Target: cation transporter from Desulfovibrio

Target sequence: MKALHLLKYVRSFVDGRVRIRHPALHDASVAALAEARMKTIAGVASVECNPVSGSVLITYDSKIIPKDRLFAIGEAWAVYLDKVKTGKAADVPEF

Starting minibinder sequence: NNSDEDLEKLMKKVVKAVEGKKGMIDFLMDVLQEANKNGFEKMSPKEKEKFTEKTVEKGKKLQ

Structure prediction before any mutation:
Amino acid sequence: MKALHLLKYVRSFVDGRVRIRHPALHDASVAALAEARMKTIAGVASVECNPVSGSVLITYDSKIIPKDRLFAIGEAWAVYLDKVKTGKAADVPEF
Amino acid sequence: NNSDEDLEKLMKKVVKAVEGKKGMIDFLMDVLQEANKNGFEKMSPKEKEKFTEKTVEKGKKLQ
Repeated sequence: MKALHLLKYVRSFVDGRVRIRHPALHDASVAALAEARMKTIAGVASVECNPVSGSVLITYDSKIIPKDRLFAIGEAWAVYLDKVKTGKAADVPEF
Repeated sequence: NNSDEDLEKLMKKVVKAVEGKKGMIDFLMDVLQEANKNGFEKMSPKEKEKFTEKTVEKGKKLQ
């Protein structure tokens, strides 16, 4: 299990609502991409990025997104953002 | 920063306790939710240690 990538970036979590902070999200282009792509995921109700703080607030319907899928989505995005932060080539996650 | 490192340390220990067990993902999510609700980042070092120890012990009992 690769939970360590995602878990260091979670700042708050309750059922249906998660806030993540990541250094790569200070880049407005990265934040805009993340916001646009996460909004397309079935069950995601809102995605609000804040480039000033480098954070994203996601609300979702936990009846549509089970916990294991939520974890997989979060991990893929954490890995992507880590690669972007270090200037590495990275494929945008698809779900 | 120090609060982010403490949460990461907590989660690393919890992962070791529940690795490979049924219900691991549910337990990890519950730990994150409980830590956020109880203000883990604002706890003293002793309070963080006690929270971590109790959480790890709960994880060891996971089936």

All structures and effects on binding described here are computed predictions, not laboratory measurements.

## Mutant 1

What happens when Q33->E puts a negative charge on the binder's second helix?

Prediction: The ranking is essentially unchanged, and the starting design remains the current lead. That design has no reliable placement on the target. In the mutant, E33 rests against target F13 and V14, but these contacts bring no clear gain.

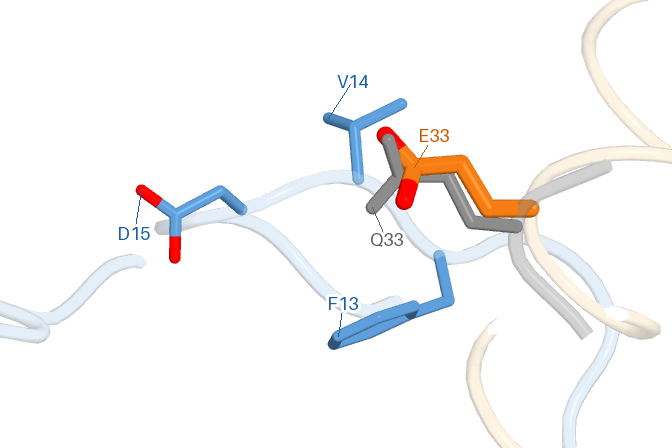
Q33->E near target F13, V14 and D15, with the old side chain in gray, the new one in orange and target residues in blue. These views use one predicted model apiece and draw its polar contacts as dashes; a bond that most other predictions lack is treated as absent in the text.

## Mutant 2

How does the binder respond to D26->P, also in helix 2?

Prediction: This mutant ranks lower. Neither version docks convincingly, so contacts cannot explain the drop. Proline lacks a backbone amide hydrogen and may disturb the helix.

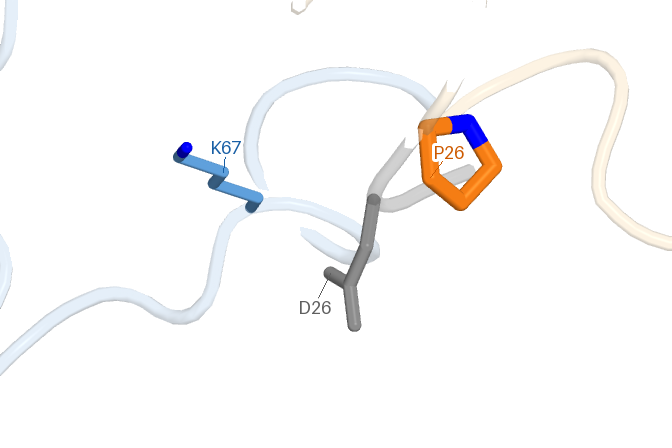
D26->P shown with target K67.

## Mutant 3

What does an aromatic ring do in Q33->F?

Prediction: Computed binding goes down. With a hydrophobic ring replacing the polar amide, the binder's position is still uncertain, leaving no contacts to interpret.

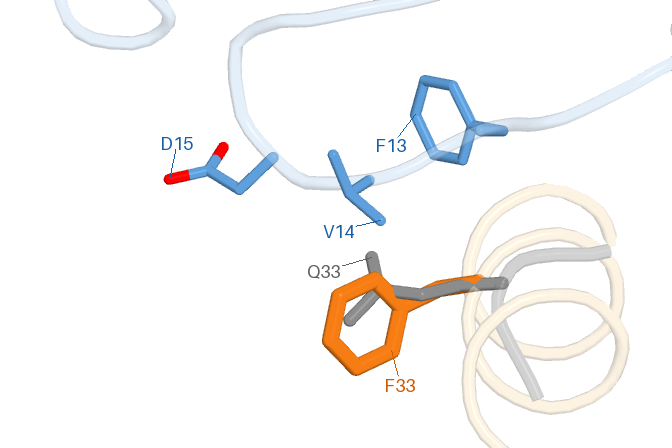
Q33->F shown with target F13, V14 and D15.

## Mutant 4

Does shortening a side chain in helix 1, with V15->A, make a difference?

Prediction: The mutation is predicted to be tolerated, though it is not kept. The binder lacks a well-defined binding mode with either residue.

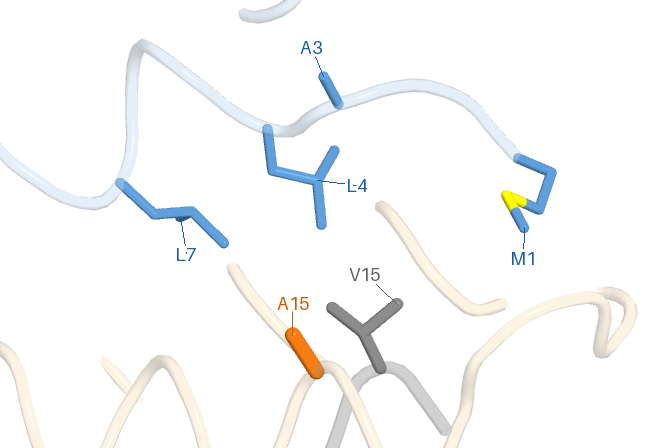
V15->A shown with target M1, A3, L4 and L7.

## Mutant 5

How does M29->F + L32->E fare, adding a ring and a charge to helix 2?

Prediction: The pair ranks worse than the current lead. The docking remains unresolved, and this mutant alone cannot tell us which mutation is responsible.

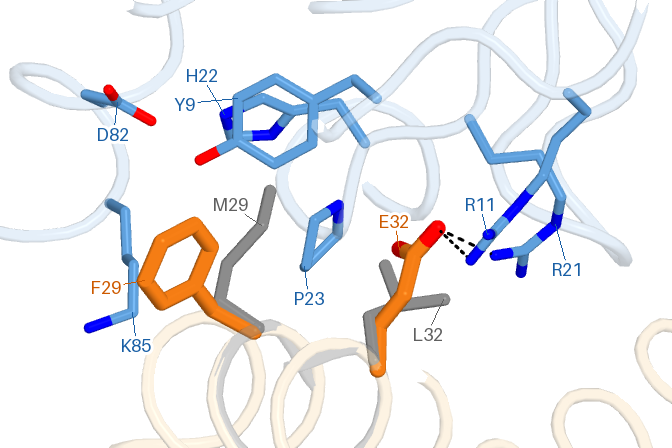
M29->F + L32->E, with the old binder laid onto the new pose, shown with target Y9, R11, R21, H22, P23, D82 and K85.

## Mutant 6

What if Q33->A trims the binder's glutamine to a methyl group?

Prediction: It is predicted to weaken binding. Alanine generally suits helices, but no dependable interface appears before or after, so the cause is unclear.

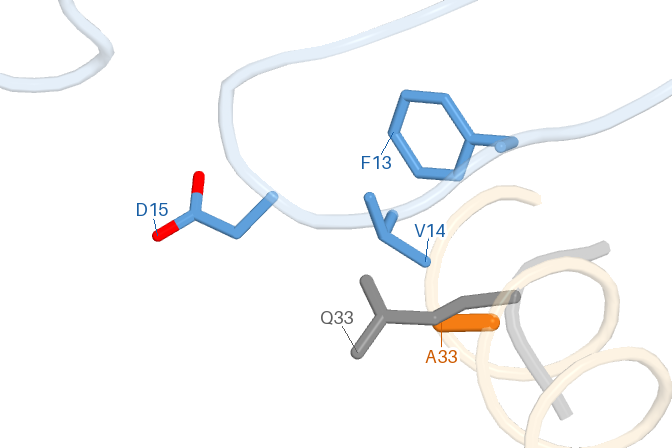
Q33->A shown with target F13, V14 and D15.

## Mutant 7

What comes of K12->V, which swaps a charge in helix 1 for a small hydrophobic group?

Prediction: The mutant ranks about level with the current lead, which stays. Where the lysine had no assignable partner, the valine only grazes target L4, probably too lightly to matter.

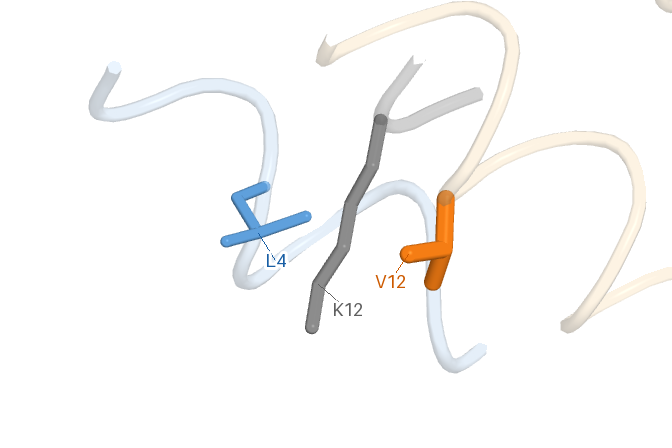
K12->V shown with target L4.

## Mutant 8

What does M29->F do by itself?

Prediction: It ranks far higher and becomes the current lead. The previously unplaced binder now docks, with F29 on helix 2 nestled among target F13, K67, L70 and F71. A rigid ring plausibly fills this largely hydrophobic patch, between a target strand and helix, better than flexible methionine. Mutant 5 differs only by L32->E, so that mutation evidently cancels the benefit.

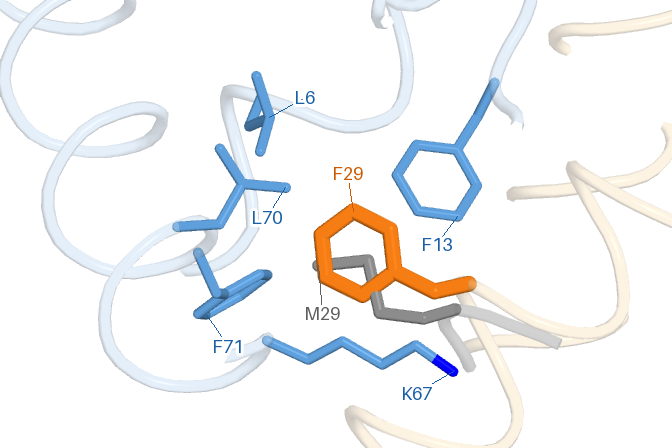
M29->F shown with target L6, F13, K67, L70 and F71.

## Mutant 9

With F29 in the binder, what is the effect of Q33->W one turn along the helix?

Prediction: Computed binding falls sharply. Q33 lies against target F13 and V14 and hydrogen-bonds to the backbone of target D15, whereas with tryptophan the binder loses its defined placement. The indole may be too bulky for a spot suited to a slimmer, polar side chain.

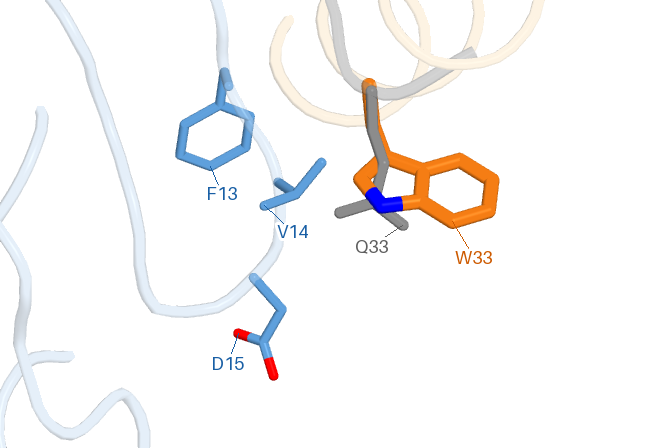
Q33->W shown with target F13, V14 and D15.

## Mutant 10

How do two hydrophobic swaps, L7->F + L28->I, affect the binder?

Prediction: Together they rank far worse. In helix 1, binder residue 7 shifts from target R11 to V10. In helix 2, residue 28 keeps target L7 and adds F71.

Elsewhere, binder F29 trades target L70 for D15, and the salt bridge to target K67 passes from binder D30 to D26. Binder L32 gains target L7, while binder E19 leaves target M1. This rearrangement may seat F29 less well, but neither mutation can be singled out.

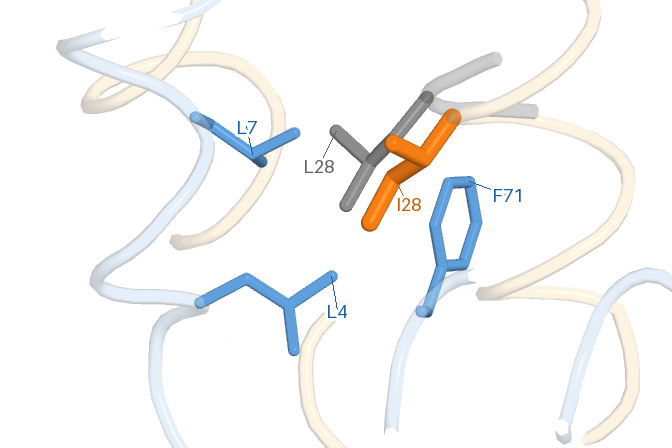
L28->I shown with target L4, L7 and F71.

## Mutant 11

Does side-chain shape matter in I25->M, on helix 2?

Prediction: The mutation is predicted to be severely damaging. I25 sits against K67, D68 and F71 on a target helix, and with methionine no trustworthy docking remains. Branched isoleucine probably offers a firmer fit than the flexible chain.

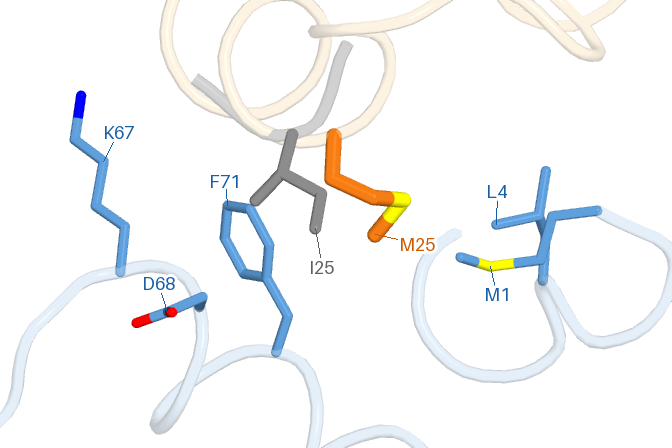
I25->M shown with target M1, L4, K67, D68 and F71.

## Mutant 12

What follows from M11->L + D30->I, in helices 1 and 2 respectively?

Prediction: This mutant ranks much lower. In the current lead, M11 touches target L7 and D30 forms a salt bridge with target K67; the mutant cannot be placed reliably. Losing the charge pair is a plausible cause, although altered packing at binder position 11 could also contribute.

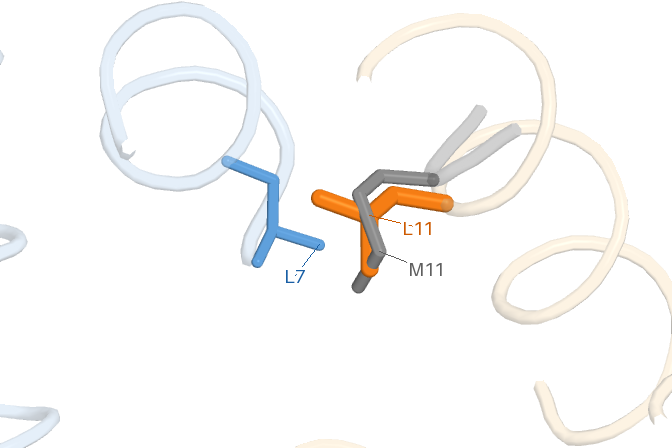
M11->L shown with target L7.

## Mutant 13

What if F29->D replaces the binder's ring with a short acid?

Prediction: Binding is predicted to weaken greatly. F29's contacts with target F13, K67, L70 and F71 give way to an unresolved complex. Aspartate could in principle pair with the lysine, but it seems a poor match for the nonpolar neighbors.

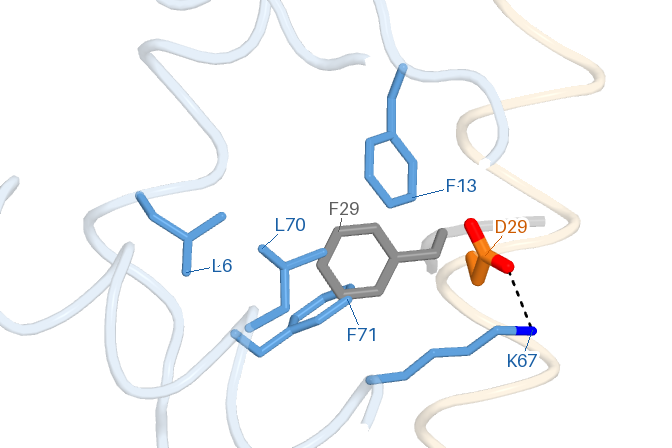
F29->D shown with target L6, F13, K67, L70 and F71.

## Mutant 14

How does Q33->E fare now that the binder carries F29?

Prediction: It ranks higher and joins F29 in the current lead. Glutamate keeps glutamine's packing against target F13 and V14 but loses the hydrogen bond to the target D15 backbone, so the contacts do not explain the gain. The same mutation is neutral in the starting design, showing that its value depends on the surrounding sequence.

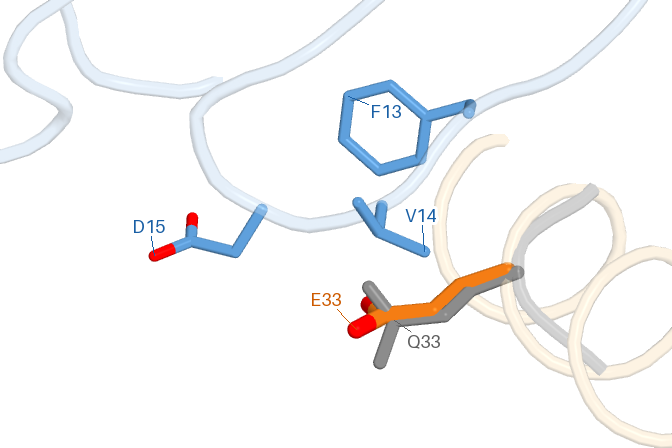
Q33->E shown with target F13, V14 and D15.

## Mutant 15

What is the result of E19->D + F29->L, which shrinks side chains in a binder loop and in helix 2?

Prediction: Computed binding drops steeply. D19 makes fuller contact with target M1 than E19 does. However, L29 retains only target F13 and K67, losing L70 and F71, and binder I25 parts from target K67. Leucine's shorter reach is the likelier cause, though it is not tested alone.

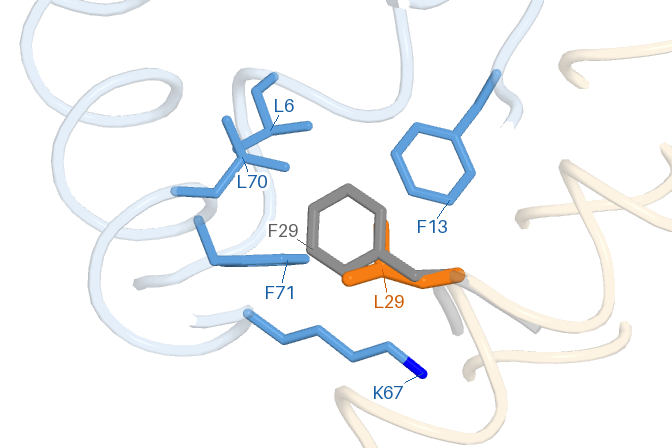
F29->L shown with target L6, F13, K67, L70 and F71.

## Mutant 16

Where does V15->A + F29->M rank?

Prediction: It ranks far below the current lead. Binder V15 leans on target L4, while A15 merely brushes L4 and L7. M29 reaches target F13, K67 and L70 but misses F71, and binder I25 again loses target K67. The resemblance to mutant 15 points to the missing ring, without clearing the alanine.

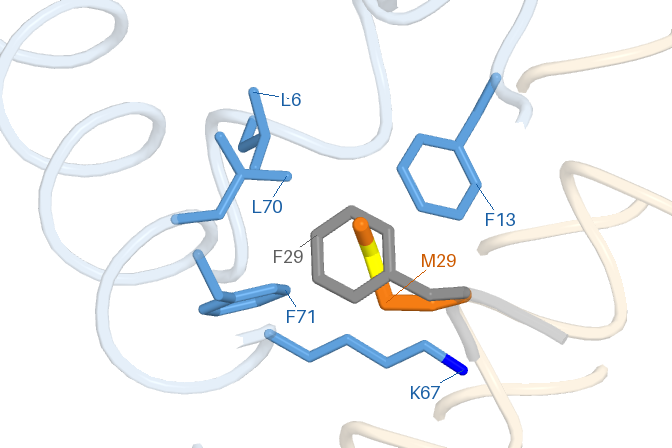
F29->M shown with target L6, F13, K67, L70 and F71.

## Mutant 17

What about V15->A + N36->T, pairing the same alanine with a mutation farther along helix 2?

Prediction: The pair is predicted to be advantageous, and both mutations enter the current lead. A15 gives up valine's contact with target L4 and only skims target L7. Where N36 hardly meets target S12, F13 and V14, T36 settles against all three and hydrogen-bonds to the F13 backbone. Threonine's methyl and hydroxyl groups seem well suited to this strand, though no mutant isolates its contribution.

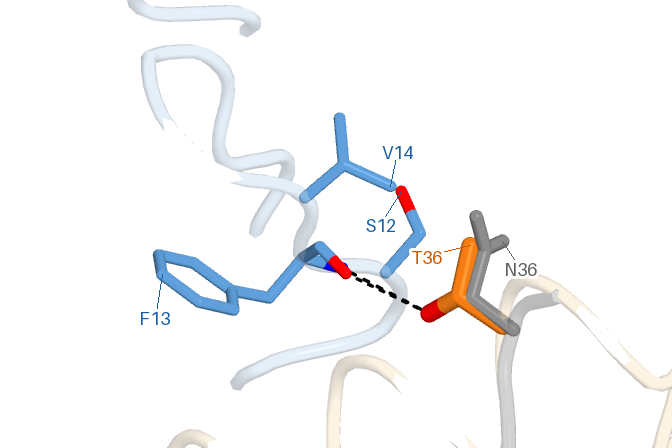
N36->T shown with target S12, F13 and V14.

## What the predictions favor

The best design overall carries V15->A + M29->F + Q33->E + N36->T. It ranks far higher than the start and has a confidently predicted interface.

Final sequence: NNSDEDLEKLMKKVAKAVEGKKGMIDFLFDVLEEATKNGFEKMSPKEKEKFTEKTVEKGKKLQ

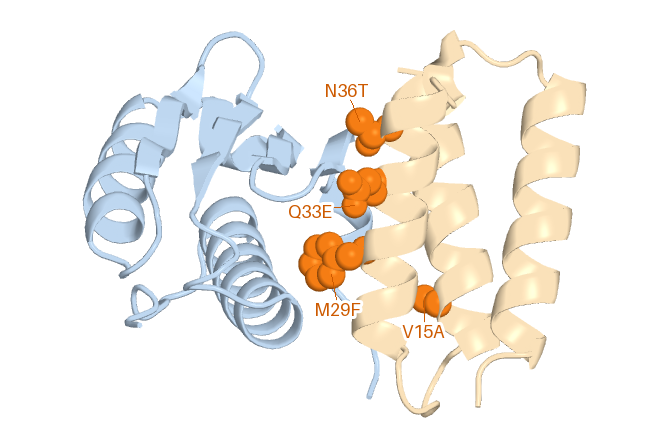
The final complex, with the target in pale blue, the binder in pale orange and side chains that differ from the start as orange spheres.

Above all, the predictions favor phenylalanine at binder position 29, set among target F13, K67, L70 and F71. Nearby, they prefer branched isoleucine at 25 against the target helix. Along the target strand from S12 to V14, they favor glutamate at binder position 33 and, less certainly, threonine at 36 for packing and a backbone hydrogen bond.

Hydrophobic contacts surround this center in the model: binder M11 and L28 meet target L7, and binder L32 meets target V10 and F13. Binder D30 forms a salt bridge with target K67, as binder D4 does with target R11 and R21, though the separate worth of these charge pairs is untested.

In the binder, the predictions argue against an acid at 29 or 32, methionine at 25, proline at 26, and alanine or an aromatic ring at 33. Hydrophobicity alone appears insufficient at 29, since every design with methionine or leucine there ranks well below the best.